# Changing a nanobody against a Bacillus PPC domain protein

Target, a PPC domain-containing protein from the Bacillus cereus group: MRGSLLGDDSLDVYKFTVAEPRNLHIAVQNENKIGMTWVLHHESDLQQYVAYGKEQGDSIIESYQAKPGTYYLYVYKYTNQNGTYQLSIN

Starting nanobody: QLQLVESGGGLVQPGGSLRLSCEASGFNFRFLVMYWYRQAPGKQRELVAFISPNGRTGYADSVKGRFTISRDNAKNTVYLQMNSLRPEDTAIYYCVTKVIRGGIIEEYWGKGTPVTVSS

The site spans several target strands and loops, rich in tyrosines (Y49, Y52, Y74, Y76, Y78), alongside hydrophobic L11, polar Q47 and Q48, and acidic E55. All structures and binding outcomes here are predictions, untested by experiment.

Each design changes the template, the best nanobody so far. Numbering is sequential along each chain, not by an antibody scheme.

## 1. F31E/R56S

Binder F31 lies against target Y49 through Y52, while binder R56 pairs with target E55 and hydrogen-bonds to the target's I34 backbone. What does F31E/R56S do?

Result: Predicted affinity decreases sharply, and no reliable pose emerges. Losing the ring, the salt bridge or both may be responsible. The starting nanobody remains the template.

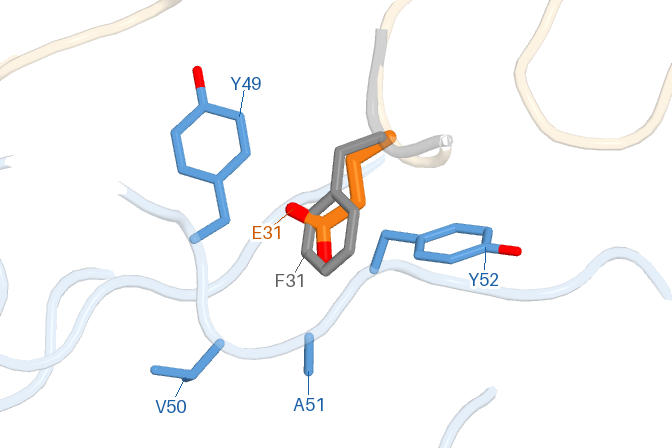
F31E overlaid on the template's pose, with the old side chain gray, the new one orange and target Y49 through Y52 blue. Each close-up shows one of several predicted models, with close polar atoms joined by dashes; some don't hold up in repeat predictions, and the text doesn't count them.

## 2. F31Y/N54D/I100L

Binder N54 hydrogen-bonds to the target backbone at G53 and E55, and binder I100 contacts target L11, Y74 and Y76. How does F31Y/N54D/I100L fare?

Result: Although the changes look conservative, predicted affinity decreases greatly, leaving the pose uncertain. One possibility is that aspartate, unable to donate hydrogen bonds, suits this acidic spot poorly.

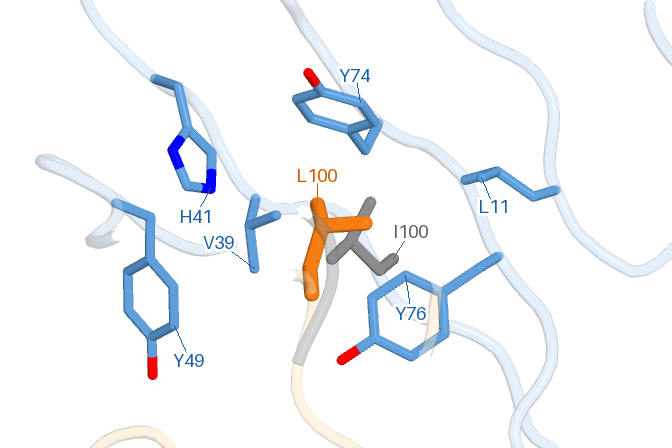
I100L among target L11, Y49, Y74 and Y76.

## 3. G26E/F31I/F50I

Binder G26 grazes target Q48, and binder F50 rests on target Y78 and T79. What follows from G26E/F31I/F50I?

Result: A large decrease in predicted affinity follows, without a dependable pose. Branched isoleucines may be poor substitutes for flat rings.

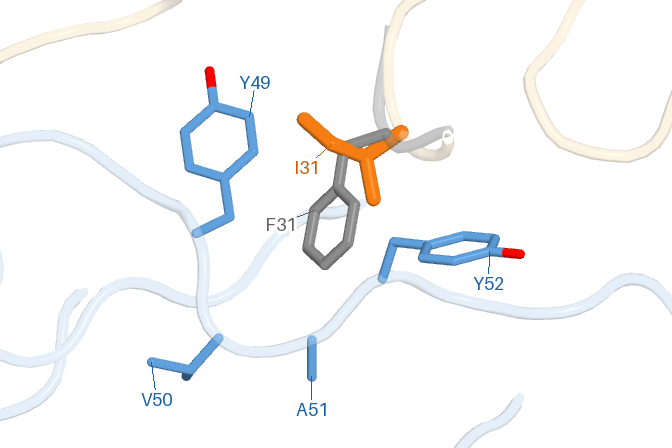
F31I overlaid on the template's pose, beside target Y49 through Y52.

## 4. F31M/G103A

Binder G103 only brushes target L11, V13 and Y74. What happens with F31M/G103A?

Result: Predicted affinity decreases steeply, and the binder's placement is unclear. The missing ring or reduced CDR3 flexibility could explain it.

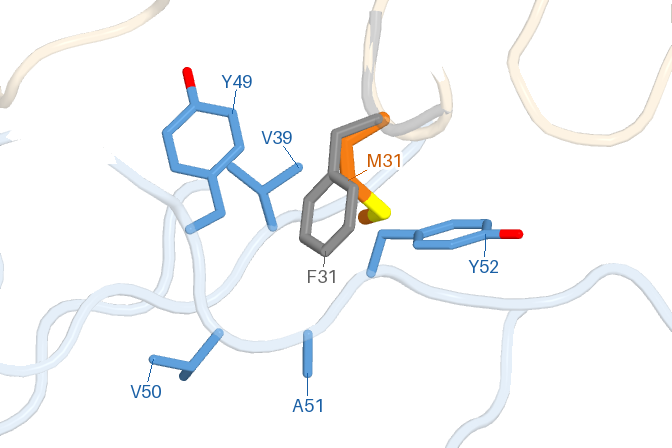
F31M overlaid on the template's pose, near target V39 and Y49 through Y52.

## 5. R30Q/R56M/R101K

Binder R30 lightly touches target Y52, and binder R101 skims target L46 and Q47. How does R30Q/R56M/R101K compare?

Result: Predicted affinity decreases greatly, with no trustworthy pose. Methionine cannot form a salt bridge with target E55, a plausible cause, though not an isolated one.

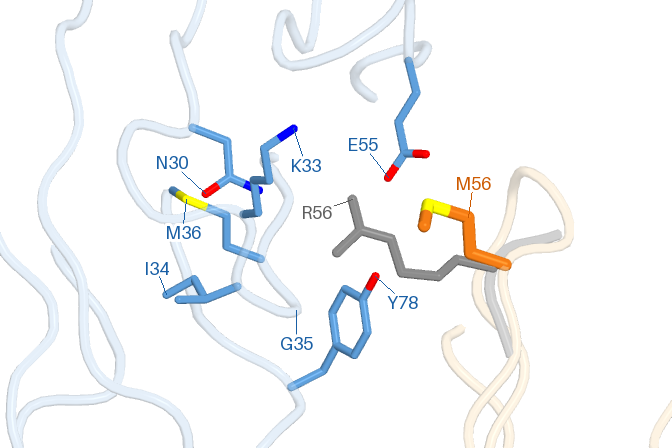
R56M overlaid on the template's pose, near target I34, E55 and Y78.

## 6. F27Y/V33T/F50L

Binder F27 lies along target Q47 through Y49, while binder V33 and F50 meet target Y78. What does F27Y/V33T/F50L bring?

Result: It brings a large decrease in predicted affinity and an unsettled pose. The hydrophobic surface around target Y78 may be weakened.

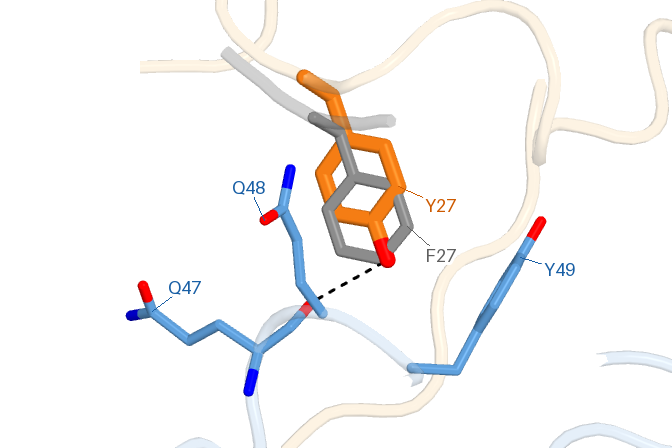
F27Y beside target Q47, Q48 and Y49.

## 7. V33P/Y35F/G102I

Binder Y35 hydrogen-bonds to the backbone of target Y78, and binder G102 grazes target Y74. What about V33P/Y35F/G102I?

Result: Predicted affinity decreases sharply, and no clear pose is found. Phenylalanine lacks the bonding hydroxyl, and adding proline or removing glycine could distort the binder.

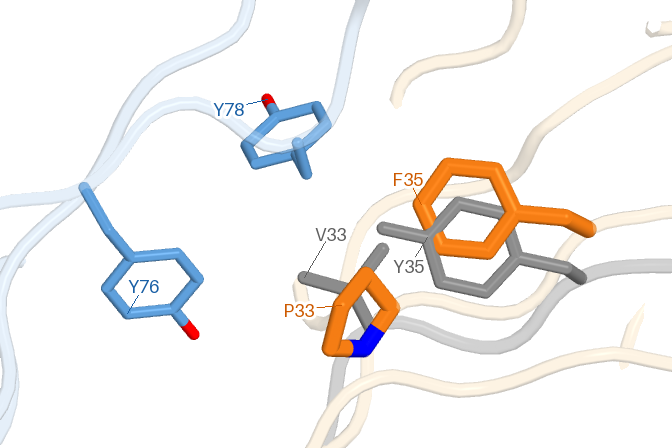
V33P and Y35F near target Y76 and Y78.

## 8. I100Y

Besides contacting target L11, Y74 and Y76, binder I100 makes a backbone hydrogen bond to target Y49. What does I100Y do alone?

Result: Predicted affinity decreases greatly. The pose is unreliable, but the ring is probably too bulky here.

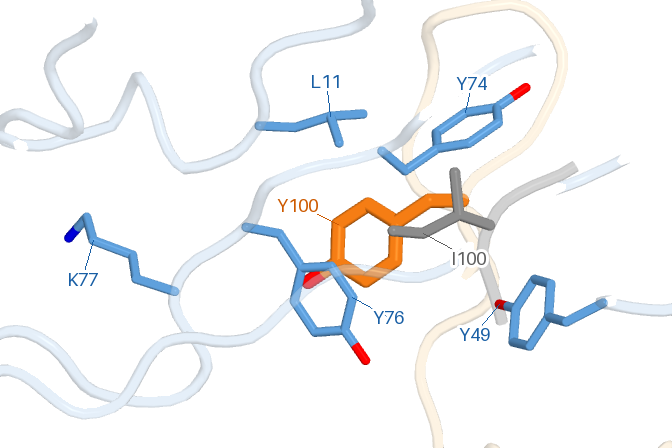
I100Y among target L11, Y49, Y74 and Y76.

## 9. F31L/P53K/I105L

Binder F31 and P53 both touch target Y52, and binder I105 touches target L11. How does F31L/P53K/I105L perform?

Result: Predicted affinity decreases steeply, without a convincing pose. Losing the binder's F31 ring is again a suspect, though the other changes may contribute.

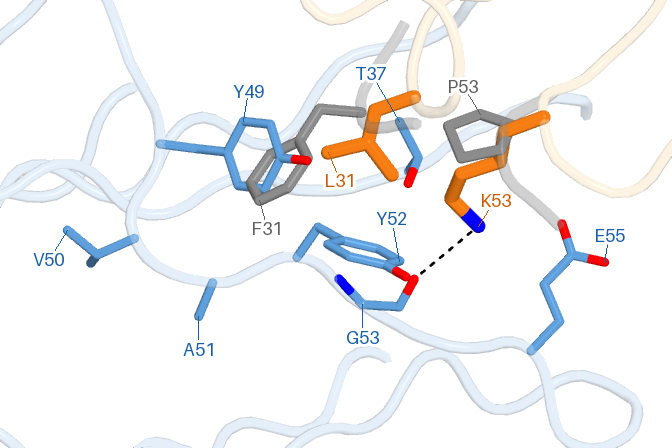
F31L and P53K near target T37, Y49 and Y52.

## 10. I100V

I100V trims one carbon from the side chain facing target L11, Y74 and Y76. What is the effect?

Result: The decrease in predicted affinity is large. With no dependable pose, contacts cannot explain why so small a change matters on this template.

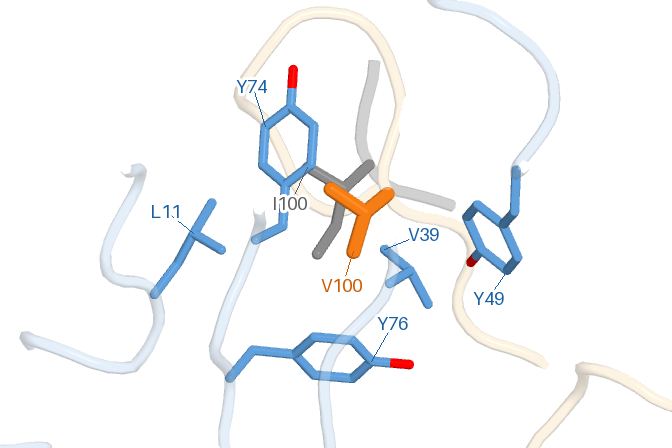
I100V among target L11, V39, Y74 and Y76.

## 11. G103W

Binder G103 sits at the fringe of target L11, V13 and Y74. What happens when G103W adds a large ring?

Result: Predicted affinity decreases, though less severely than in the earlier designs. The pose is uncertain; the loop may need glycine's small size or flexibility.

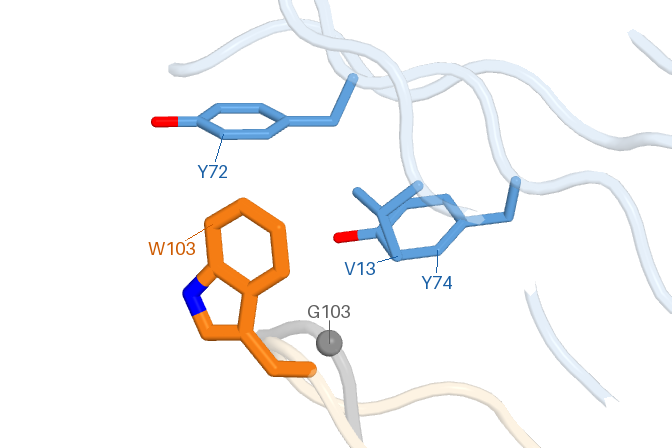
G103W near target V13, Y72 and Y74.

## 12. R30P/F50Y/N54D

R30P/F50Y/N54D alters residues facing target Y52, Y78 and E55, respectively. How does it fare?

Result: Predicted affinity decreases sharply, with no settled pose. As in design 2, binder D54 may repel target E55, but it is never tested alone. The template is still the starting nanobody.

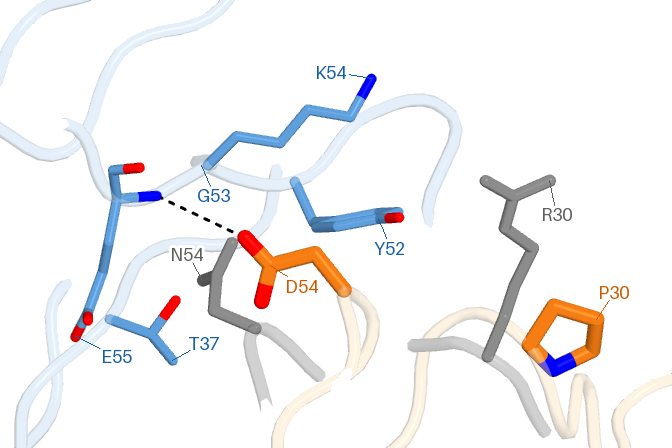
N54D and R30P near target Y52 through E55.

## 13. P53M/I100V/E106V

Binder P53 rests on target Y52, binder I100 meets target L11, Y74 and Y76, and binder E106 has no lasting contact. What does P53M/I100V/E106V do?

Result: Predicted affinity increases, and this design becomes the template. Binder M53 reaches target T37 as well as Y52. Binder V100 keeps isoleucine's partners and adds a backbone hydrogen bond to target H41. Binder Y35 now leans on target Y78, while binder F31 loses target A51.

Since I100V alone is unfavorable, one or both companion changes appear to compensate, perhaps through methionine's longer reach.

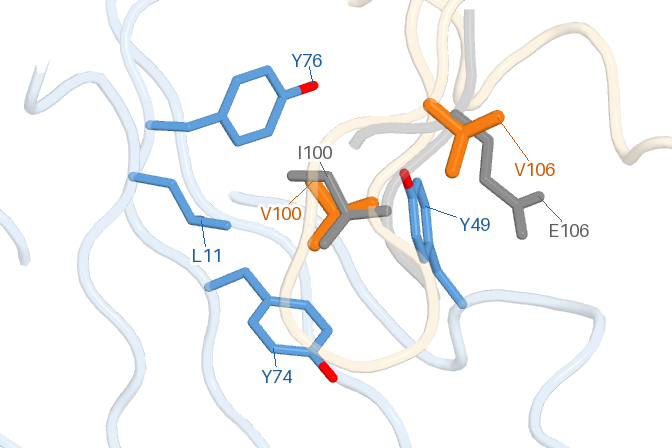
I100V and E106V with target L11, Y49, Y74 and Y76.

## 14. S52F/K98V/I105R

Binder S52 sits against target Y78, binder K98 brushes target Y49, and binder I105 contacts target L11. What comes of S52F/K98V/I105R?

Result: Predicted affinity decreases greatly, so the template stays. No reliable pose emerges, but phenylalanine may crowd target Y78, and arginine may suit target L11 poorly.

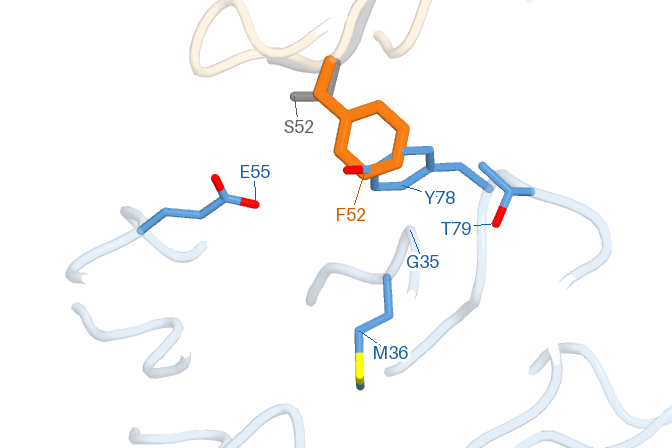
S52F overlaid on the template's pose, near target E55, Y78 and T79.

## 15. N28D

In the template, binder N28 hydrogen-bonds through its backbone to target Q48. What does N28D do?

Result: Predicted affinity increases, and the change is kept. The backbone bond, which needs no side-chain amide, survives. Binder F31 regains target A51 and binder I105 gains target S10, while binder F27 loses target Q48. Aspartate adds no contact itself, so a subtle repositioning may explain the gain.

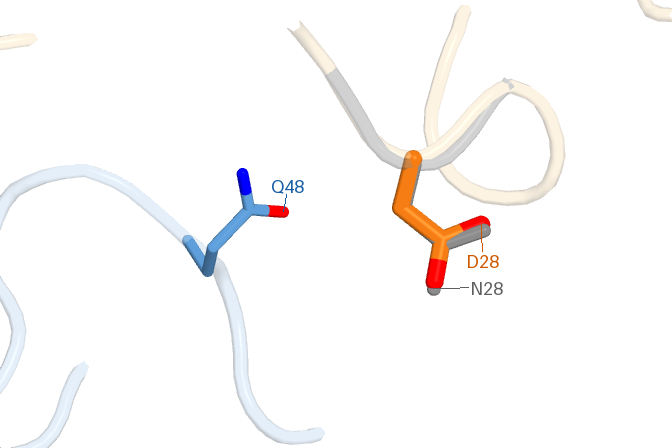
N28D beside target Q48.

## 16. I104R/I105L

Binder I104 grazes target L11, and binder I105 lies against target S10 and L11. How does I104R/I105L compare?

Result: Predicted affinity increases, and both changes are kept. Binder R104 still only skims target L11, while binder L105 moves to target Y76, which binder V100 gives up. Binder F27 recovers target Q48. Leucine may fit the tyrosine better, or arginine may suit a peripheral position; the design does not separate them.

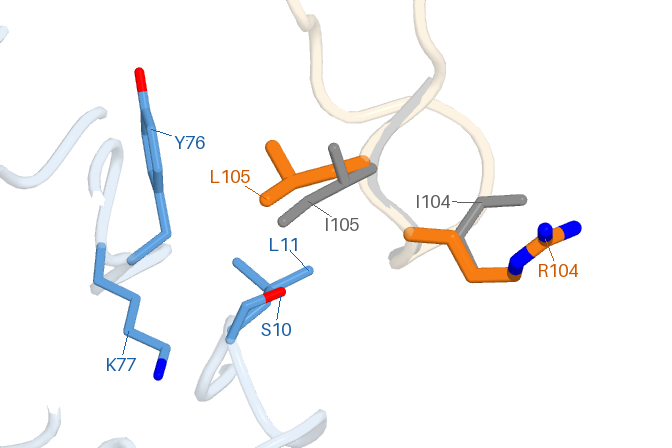
I105L and I104R near target S10, L11, Y76 and K77.

## What does this target want from a binder?

Design 16 is the best overall, carrying N28D/P53M/I100V/I104R/I105L/E106V. Its interface is confidently modelled, and its predicted affinity is far above that of the start.

Final nanobody: QLQLVESGGGLVQPGGSLRLSCEASGFDFRFLVMYWYRQAPGKQRELVAFISMNGRTGYADSVKGRFTISRDNAKNTVYLQMNSLRPEDTAIYYCVTKVVRGGRLVEYWGKGTPVTVSS

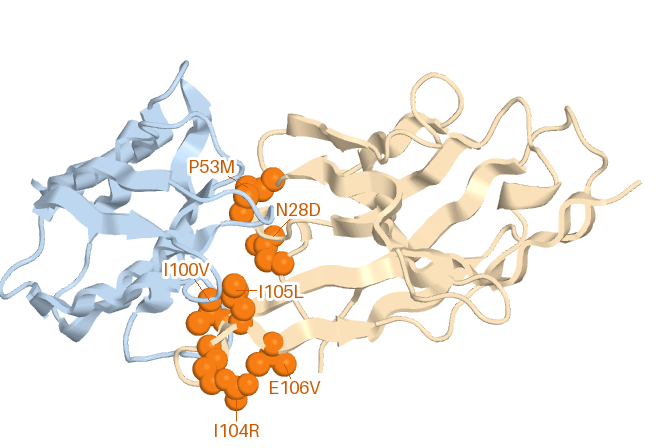
The final complex, with the target pale blue, the binder pale orange and changed side chains as orange spheres.

The predictions favor hydrophobic cover for the target's tyrosines. Binder F27 and F31 lay rings along target Q48 through Y52, and binder M53 spans target T37 and Y52. Binder V33, Y35, F50 and small S52 surround target Y78. Aliphatic side chains at binder positions 100 and 105 cover target L11, Y74 and Y76, although valine at 100 is favored only alongside other changes.

The favored polar contacts join binder N54 to the target backbone, binder R56 to target E55, binder R101 to target Q47, and the binder's D28 backbone to target Q48.

The predictions argue most directly against large rings at binder positions 100 and 103. They also discourage replacing binder F31, F50, N54 or R56, though that evidence comes entirely from combined changes.